Engineer: This site on bacterial calpastatin mixes aromatic rings with charged and hydrogen-bonding groups. How can an 88-residue minibinder cover the rings while satisfying their polar neighbours?

Target: MPSVRLPGVTDPYHLARFVAAQDGVYPGALAELRRGRKTSHWMWFVFPQLRGLGRSPTAQHYGIASLAEARAYLAHAVLGPRLHEASATVLAAPGSAEAILGPVDALKLRSSMTLFAAAADDPAPFGAVLRRFFDGAPDAATEVLLRG

Starting binder: MEEEESEEEEEERRERLKKELKKLMKEYLKYVKKDPDKVVEEFGEDELVDMYPFAGRVVKKGSIKALEEVKKVLKIFVKALKELLEKQ

In silico complex, binder last:
Amino acid sequence: MPSVRLPGVTDPYHLARFVAAQDGVYPGALAELRRGRKTSHWMWFVFPQLRGLGRSPTAQHYGIASLAEARAYLAHAVLGPRLHEASATVLAAPGSAEAILGPVDALKLRSSMTLFAAAADDPAPFGAVLRRFFDGAPDAATEVLLRG
Amino acid sequence: MEEEESEEEEEERRERLKKELKKLMKEYLKYVKKDPDKVVEEFGEDELVDMYPFAGRVVKKGSIKALEEVKKVLKIFVKALKELLEKQ
Repeated sequence: MPSVRLPGVTDPYHLARFVAAQDGVYPGALAELRRGRKTSHWMWFVFPQLRGLGRSPTAQHYGIASLAEARAYLAHAVLGPRLHEASATVLAAPGSAEAILGPVDALKLRSSMTLFAAAADDPAPFGAVLRRFFDGAPDAATEVLLRG
Repeated sequence: MEEEESEEEEEERRERLKKELKKLMKEYLKYVKKDPDKVVEEFGEDELVDMYPFAGRVVKKGSIKALEEVKKVLKIFVKALKELLEKQ
């Protein structure tokens, strides 16, 4: 059944903010990952992390608030496939996470993959990234925040 | 086809959004320069360093939706900078 057209019912987590940020930006981000070198700024909304890890208004705006939001992100018709694609692309890229993304964004990748591995029905795509780049070790700060 | 914006209307909207975003970008830098150490302490160096180039790329290559989104985020950031720096 199509949902009743009530205000806010179709996007309770406001995932539209990610779609808007990525619009016209995502193809370039993917190309940078394929080359194995990030050269522009898109980490906040292509590999989102749990809210509370970044301190800036931008990091807070693109922070994922909960496992429920992360699950909704994965279920989203646009964002879910894009996250899987971006994850597979970085997994295949040459070099270390630090060489591809820089040291700070490598930590954001670890945080993001930890979050989505915890949220996903099939964590294997995100776990593969953790195994390749981080010896399978999840981001401890993300795990602490998820435990409450 | 009522939802299709004419090519001319779309370009006018895009140019207006670019101009507004560029103005916010200048305001962002103005406040950051007032006390960079305090801004870095409050918001983190990596987040501060990343915001301006992100906005710049969206001005050059972003869709109207991306321009509107980034304008909203940068307005929030500039407001936070003003509050941090003008209370002193």

Analyst: All structures and binding effects here are a model's informed guesses, not measurements. Each round tests swaps in the best binder so far, the current lead.

Engineer: Take E47D first. The glutamate hydrogen-bonds to target W44 and S56 and forms a salt bridge with K108.

Analyst: Predicted affinity increases greatly, making this the current lead. Aspartate keeps the same partners, so the contacts don't explain the gain, though a shorter acid may fit with less strain.

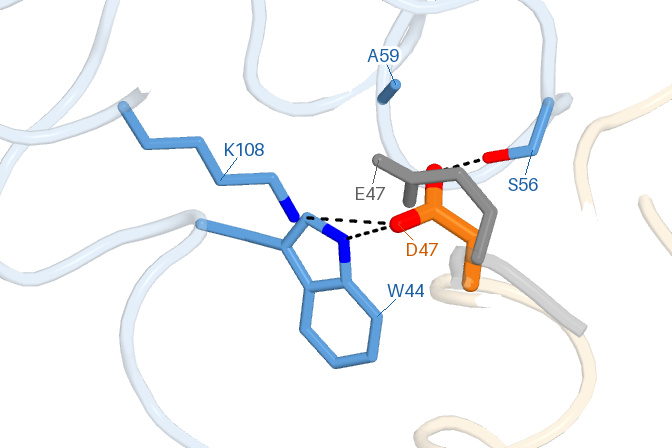
E47D beside target W44, S56 and K108, with the old side chain gray, the new one orange and target residues blue. Only one of the repeated predictions is pictured each time, with dashes for its possible hydrogen bonds; the text follows the consensus of the predictions, so the two can differ.

Engineer: What about R57E, S63T and K72F together? On the target, the arginine engages E32 and S40, the serine hydrogen-bonds to D23, and the lysine grazes H61.

Analyst: The combination is predicted to weaken binding. Threonine keeps its bond and phenylalanine rests on H61, but glutamate loses the arginine's polar links. Placing an acid near target E32 may be the cost, though no swap is isolated.

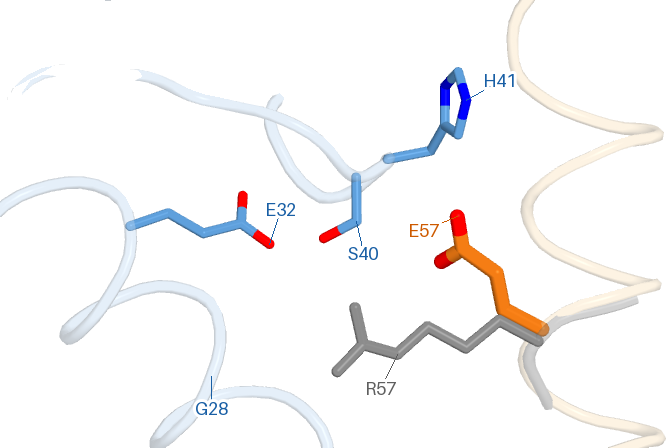
R57E near target E32, S40 and H41.

Engineer: And E2I, at a loop position with no lasting target contact?

Analyst: It is predicted to be very damaging. Isoleucine makes no steady contact either, and binder F77 slips off target T58. The contacts offer no clear cause.

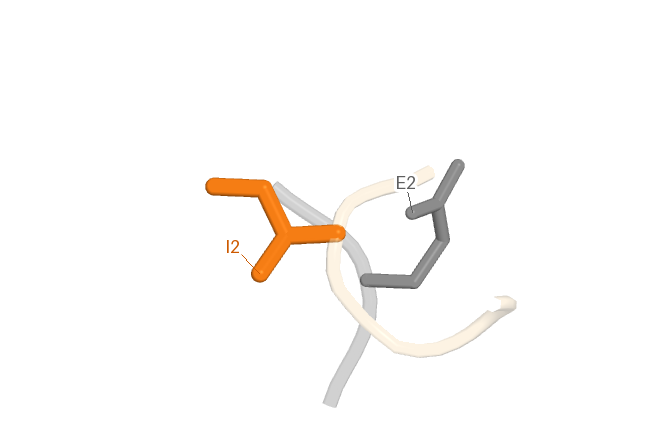
E2I, with no target residue close enough to draw.

Engineer: Binder E42 makes a backbone hydrogen bond to target R55. What does E42N do?

Analyst: By the model, it is much less likely to bind. Asparagine only brushes R55, suggesting that the side chain helps position that backbone bond.

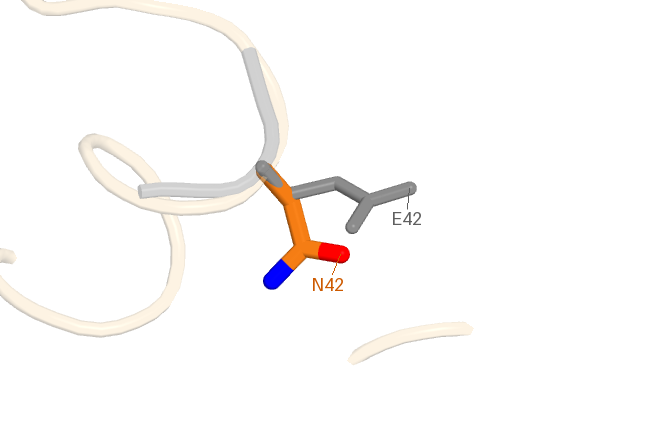
E42N, with no target residue within drawing range.

Engineer: How does A66P fare? The alanine lightly touches target A20 and D23.

Analyst: Predicted affinity decreases sharply, and the model cannot place the binder reliably. Proline may distort helix 4 or crowd a close approach to the target.

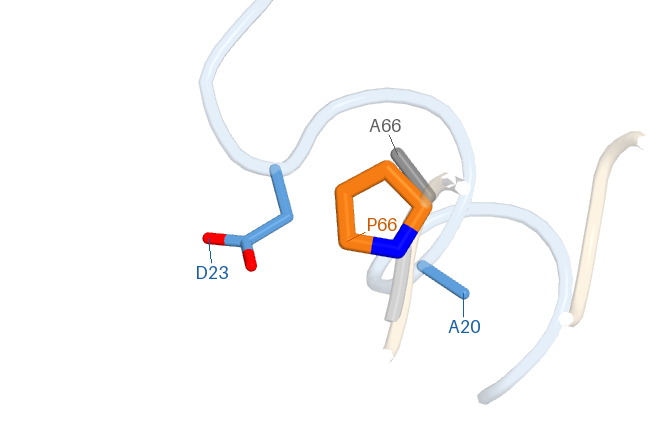
A66P beside target A20 and D23.

Engineer: Consider V73F with F77H. The valine sits against target T58, H61 and Y62, the phenylalanine against S56, P57 and T58.

Analyst: That pair is predicted to be severely damaging, leaving no dependable binding arrangement. Extra bulk at 73 or polarity at 77 could spoil the fit.

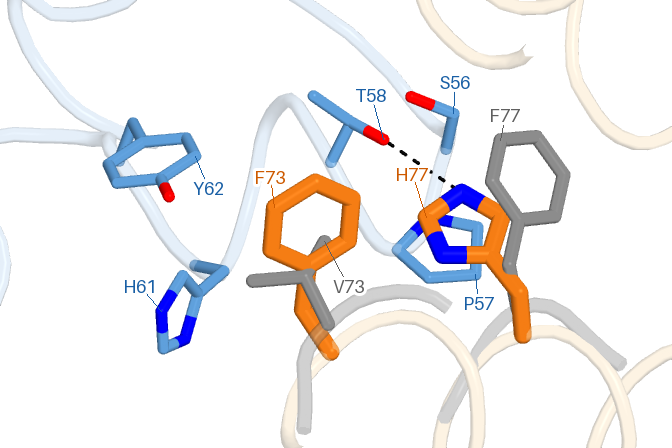
V73F and F77H near target P57, T58, H61 and Y62.

Engineer: What of V40F with V73G? V40 skims target R55, while V73 nestles among T58, H61 and Y62.

Analyst: Binding is predicted to weaken greatly, and the binder's placement becomes uncertain. Glycine plausibly leaves a cavity and loosens the helix, but the new ring could also contribute.

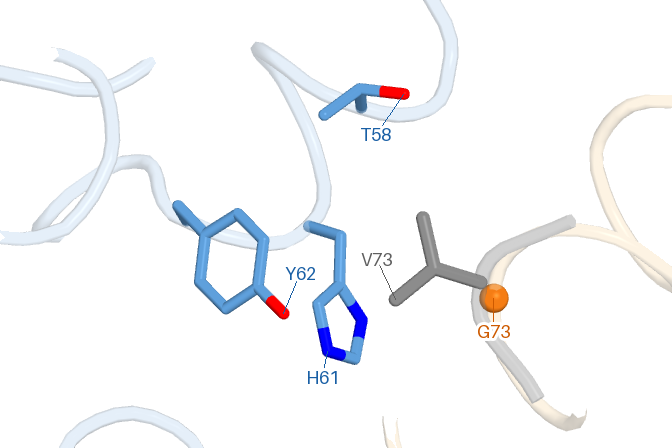
V73G facing target T58, H61 and Y62.

Engineer: This round combines E41K, F43G and E69D. E41 makes a backbone bond to target R55, and F43 covers S56 and P57. E69 lies against target R17, A20 and A21 and hydrogen-bonds to H61 and Y62.

Analyst: Predicted affinity decreases steeply, with no trustworthy complex. Reversing a charge, deleting a ring and shortening a well-connected acid could each be responsible.

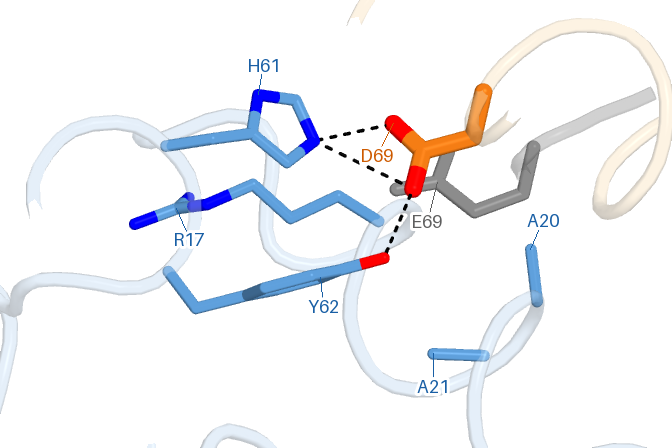
E69D among target R17, A20, A21, H61 and Y62.

Engineer: What about F54H with K72F? The phenylalanine lies on target W44 and F45, and the lysine just reaches H61.

Analyst: These are predicted to be highly advantageous and give us a new current lead. Histidine keeps the aromatic contacts and adds a hydrogen bond to the backbone of target H41, while binder F72 settles on H61. Either could help, although K72F is also in the rejected second round.

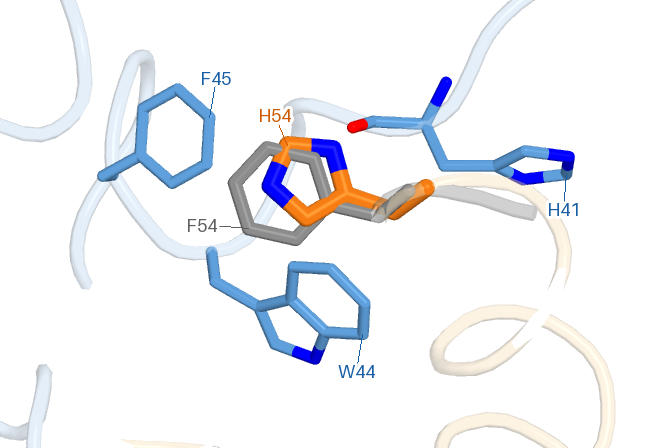
F54H beside target H41, W44 and F45.

Engineer: Now E41D, F43Q and A66R. On the target, the glutamate grazes R55, the phenylalanine covers S56 and P57 with a backbone bond to S56, and the alanine skims A20 and D23.

Analyst: The model finds this variant far less likely to bind and settles on no convincing placement. Losing the ring or crowding position 66 may explain it.

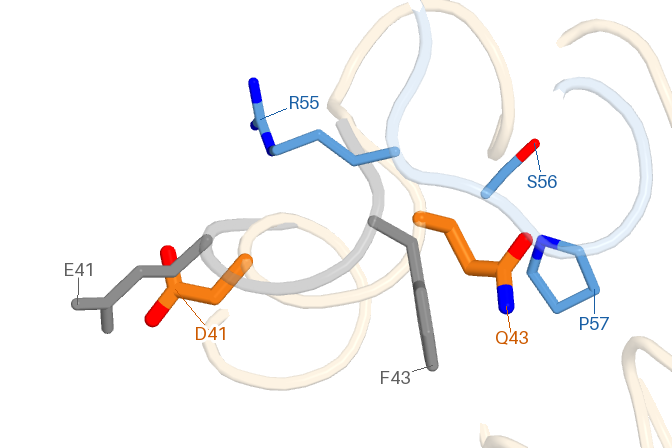
F43Q and E41D near target R55, S56 and P57.

Engineer: And D47Y with F77M? The aspartate links target W44, S56 and K108, and the phenylalanine spans S56, P57 and T58.

Analyst: Together they are predicted to weaken binding substantially. Tyrosine leans on S56 and P57 without the acid's polar bonds, and methionine hardly reaches T58. Both losses probably matter.

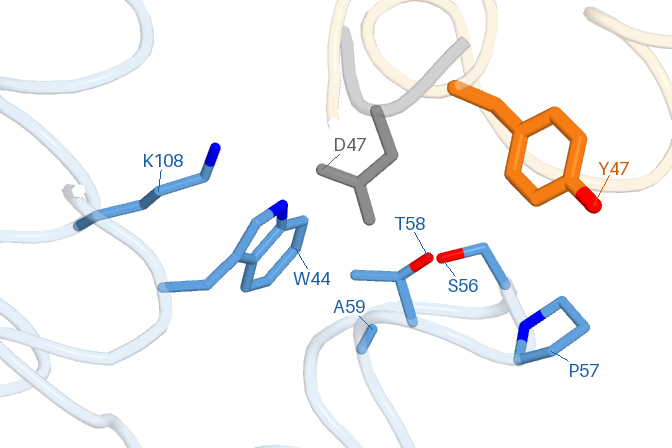
D47Y among target W44, S56, P57 and K108.

Engineer: What happens to binder E42's backbone bond with target R55 under E42D?

Analyst: The swap is predicted to be very damaging. That bond disappears, and binder V73 and F77 leave target T58. Since asparagine also loses the bond, glutamate's length seems important, and charge alone insufficient.

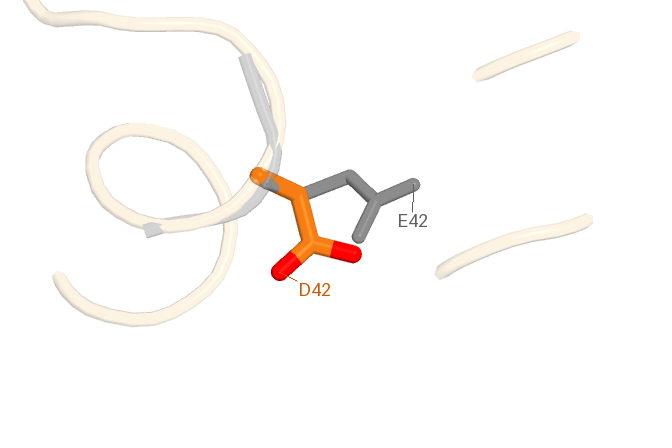
E42D, with no target residue near enough to show.

Engineer: Binder P53 rests against target H41. How does P53G do?

Analyst: Predicted affinity decreases markedly. Glycine scarcely touches H41, so lost packing or added flexibility may be costly in this setting.

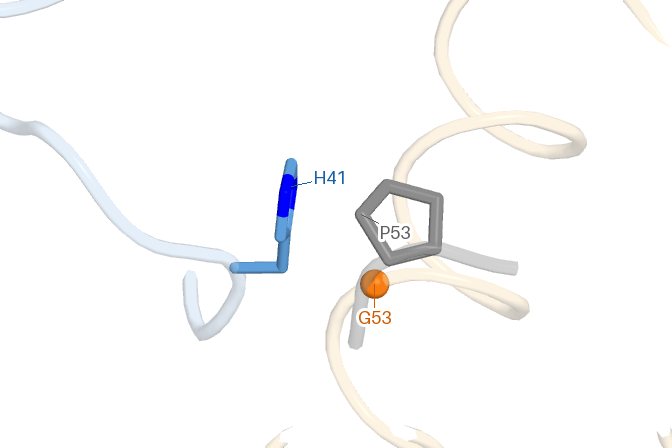
P53G next to target H41.

Engineer: What about D47H, replacing the acid that engages target W44, S56 and K108?

Analyst: It is much less likely to bind, according to the model. Histidine holds no steady contact. Binder D46 and D50 pair with K108 instead, apparently without compensating, which suggests that position 47 suits a compact acid.

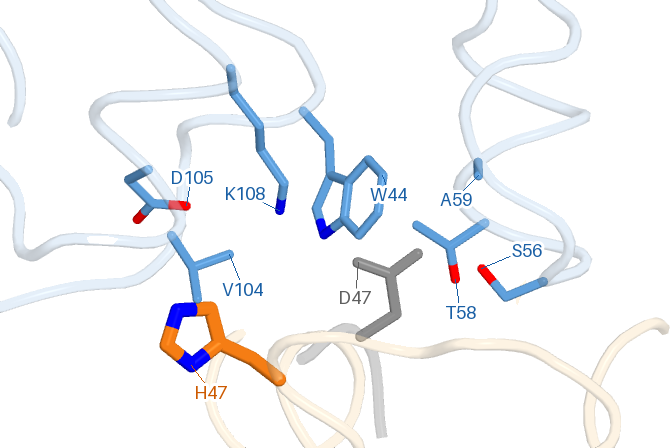
D47H near target W44, S56 and K108.

Engineer: And A66N, where alanine sits at the edge of target A20 and D23?

Analyst: Binding is predicted to weaken drastically, with no reliable pose. Proline and arginine variants fare similarly, the latter alongside other swaps, so space here is probably tight.

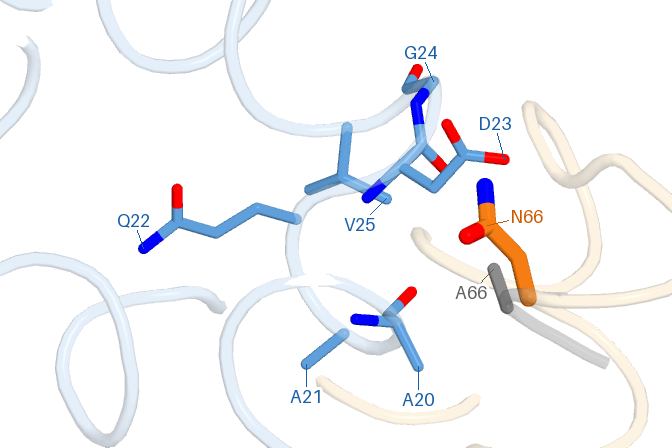
A66N near target A20, A21 and D23.

Engineer: Consider D50S, P53G and I76L. The aspartate hydrogen-bonds to target H41 and touches W44, close to the like-charged D105. The proline rests on H41, and the isoleucine grazes P57.

Analyst: This set is predicted to be advantageous and becomes the current lead. Serine keeps the H41 bond and W44 contact without the charge, while glycine only brushes H41 and leucine skims P57 and H61. Relieved repulsion might outweigh the cost of P53G seen alone. However, binder D46 now approaches D105 while pairing with K108, and no single swap can be credited.

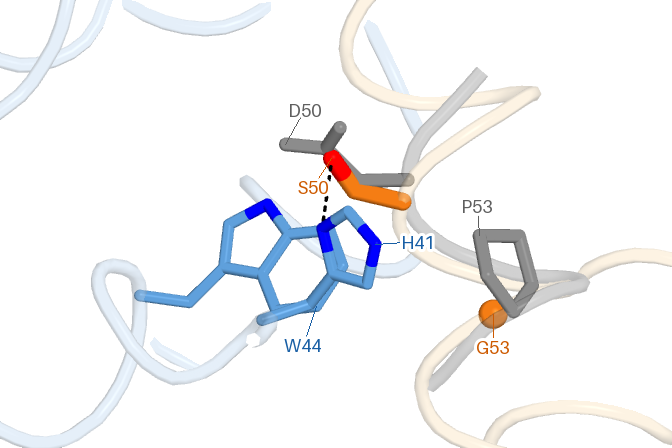
D50S and P53G beside target H41 and W44.

Engineer: What of F43L, S50N and A80L? On the target, the phenylalanine covers S56 and P57, the serine engages H41 and W44, and the alanine barely reaches P57.

Analyst: Predicted affinity decreases greatly, so the current lead stays. Asparagine retains serine's contacts and L80 meets P57, but L43 makes only glancing contact, and binder D46 loses target K108. The missing ring is a plausible cause, though untested alone.

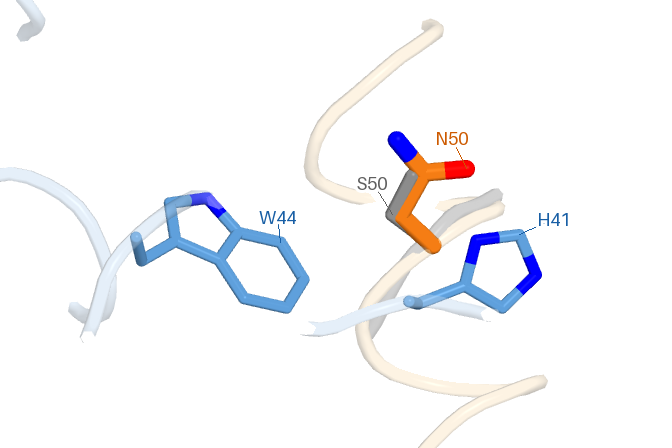
S50N beside target H41 and W44.

Engineer: Which design comes out best overall?

Analyst: The one carrying E47D, D50S, P53G, F54H, K72F and I76L. It has a confidently modelled interface and is predicted to bind far better than the start.

Final binder: MEEEESEEEEEERRERLKKELKKLMKEYLKYVKKDPDKVVEEFGEDDLVSMYGHAGRVVKKGSIKALEEVKFVLKLFVKALKELLEKQ

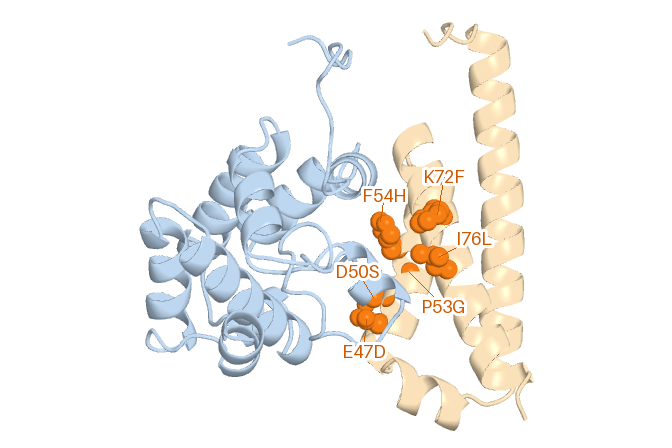
The final complex, with the target pale blue, the binder pale orange and changed side chains as orange spheres.

Engineer: So what does this target want from a binder?

Analyst: The predictions favor compact polar groups around target H41 and W44. Aspartate at binder 47 links W44, S56 and K108, with the clearest single-swap support. Serine at 50 and histidine at 54 hydrogen-bond to H41, though their support comes from combinations.

Along target R55 to Y62, they favor glutamate at binder 42 and a largely nonpolar face of F43, F72, V73 and F77. Binder E69 supplies hydrogen bonds to target H61 and Y62, and alanine suits position 66.

They argue against rings at 47, shorter side chains at 42, larger ones at 66 and glycine alone at 53. More tentatively, avoid an acid at 57 and keep the rings at 43 and 77.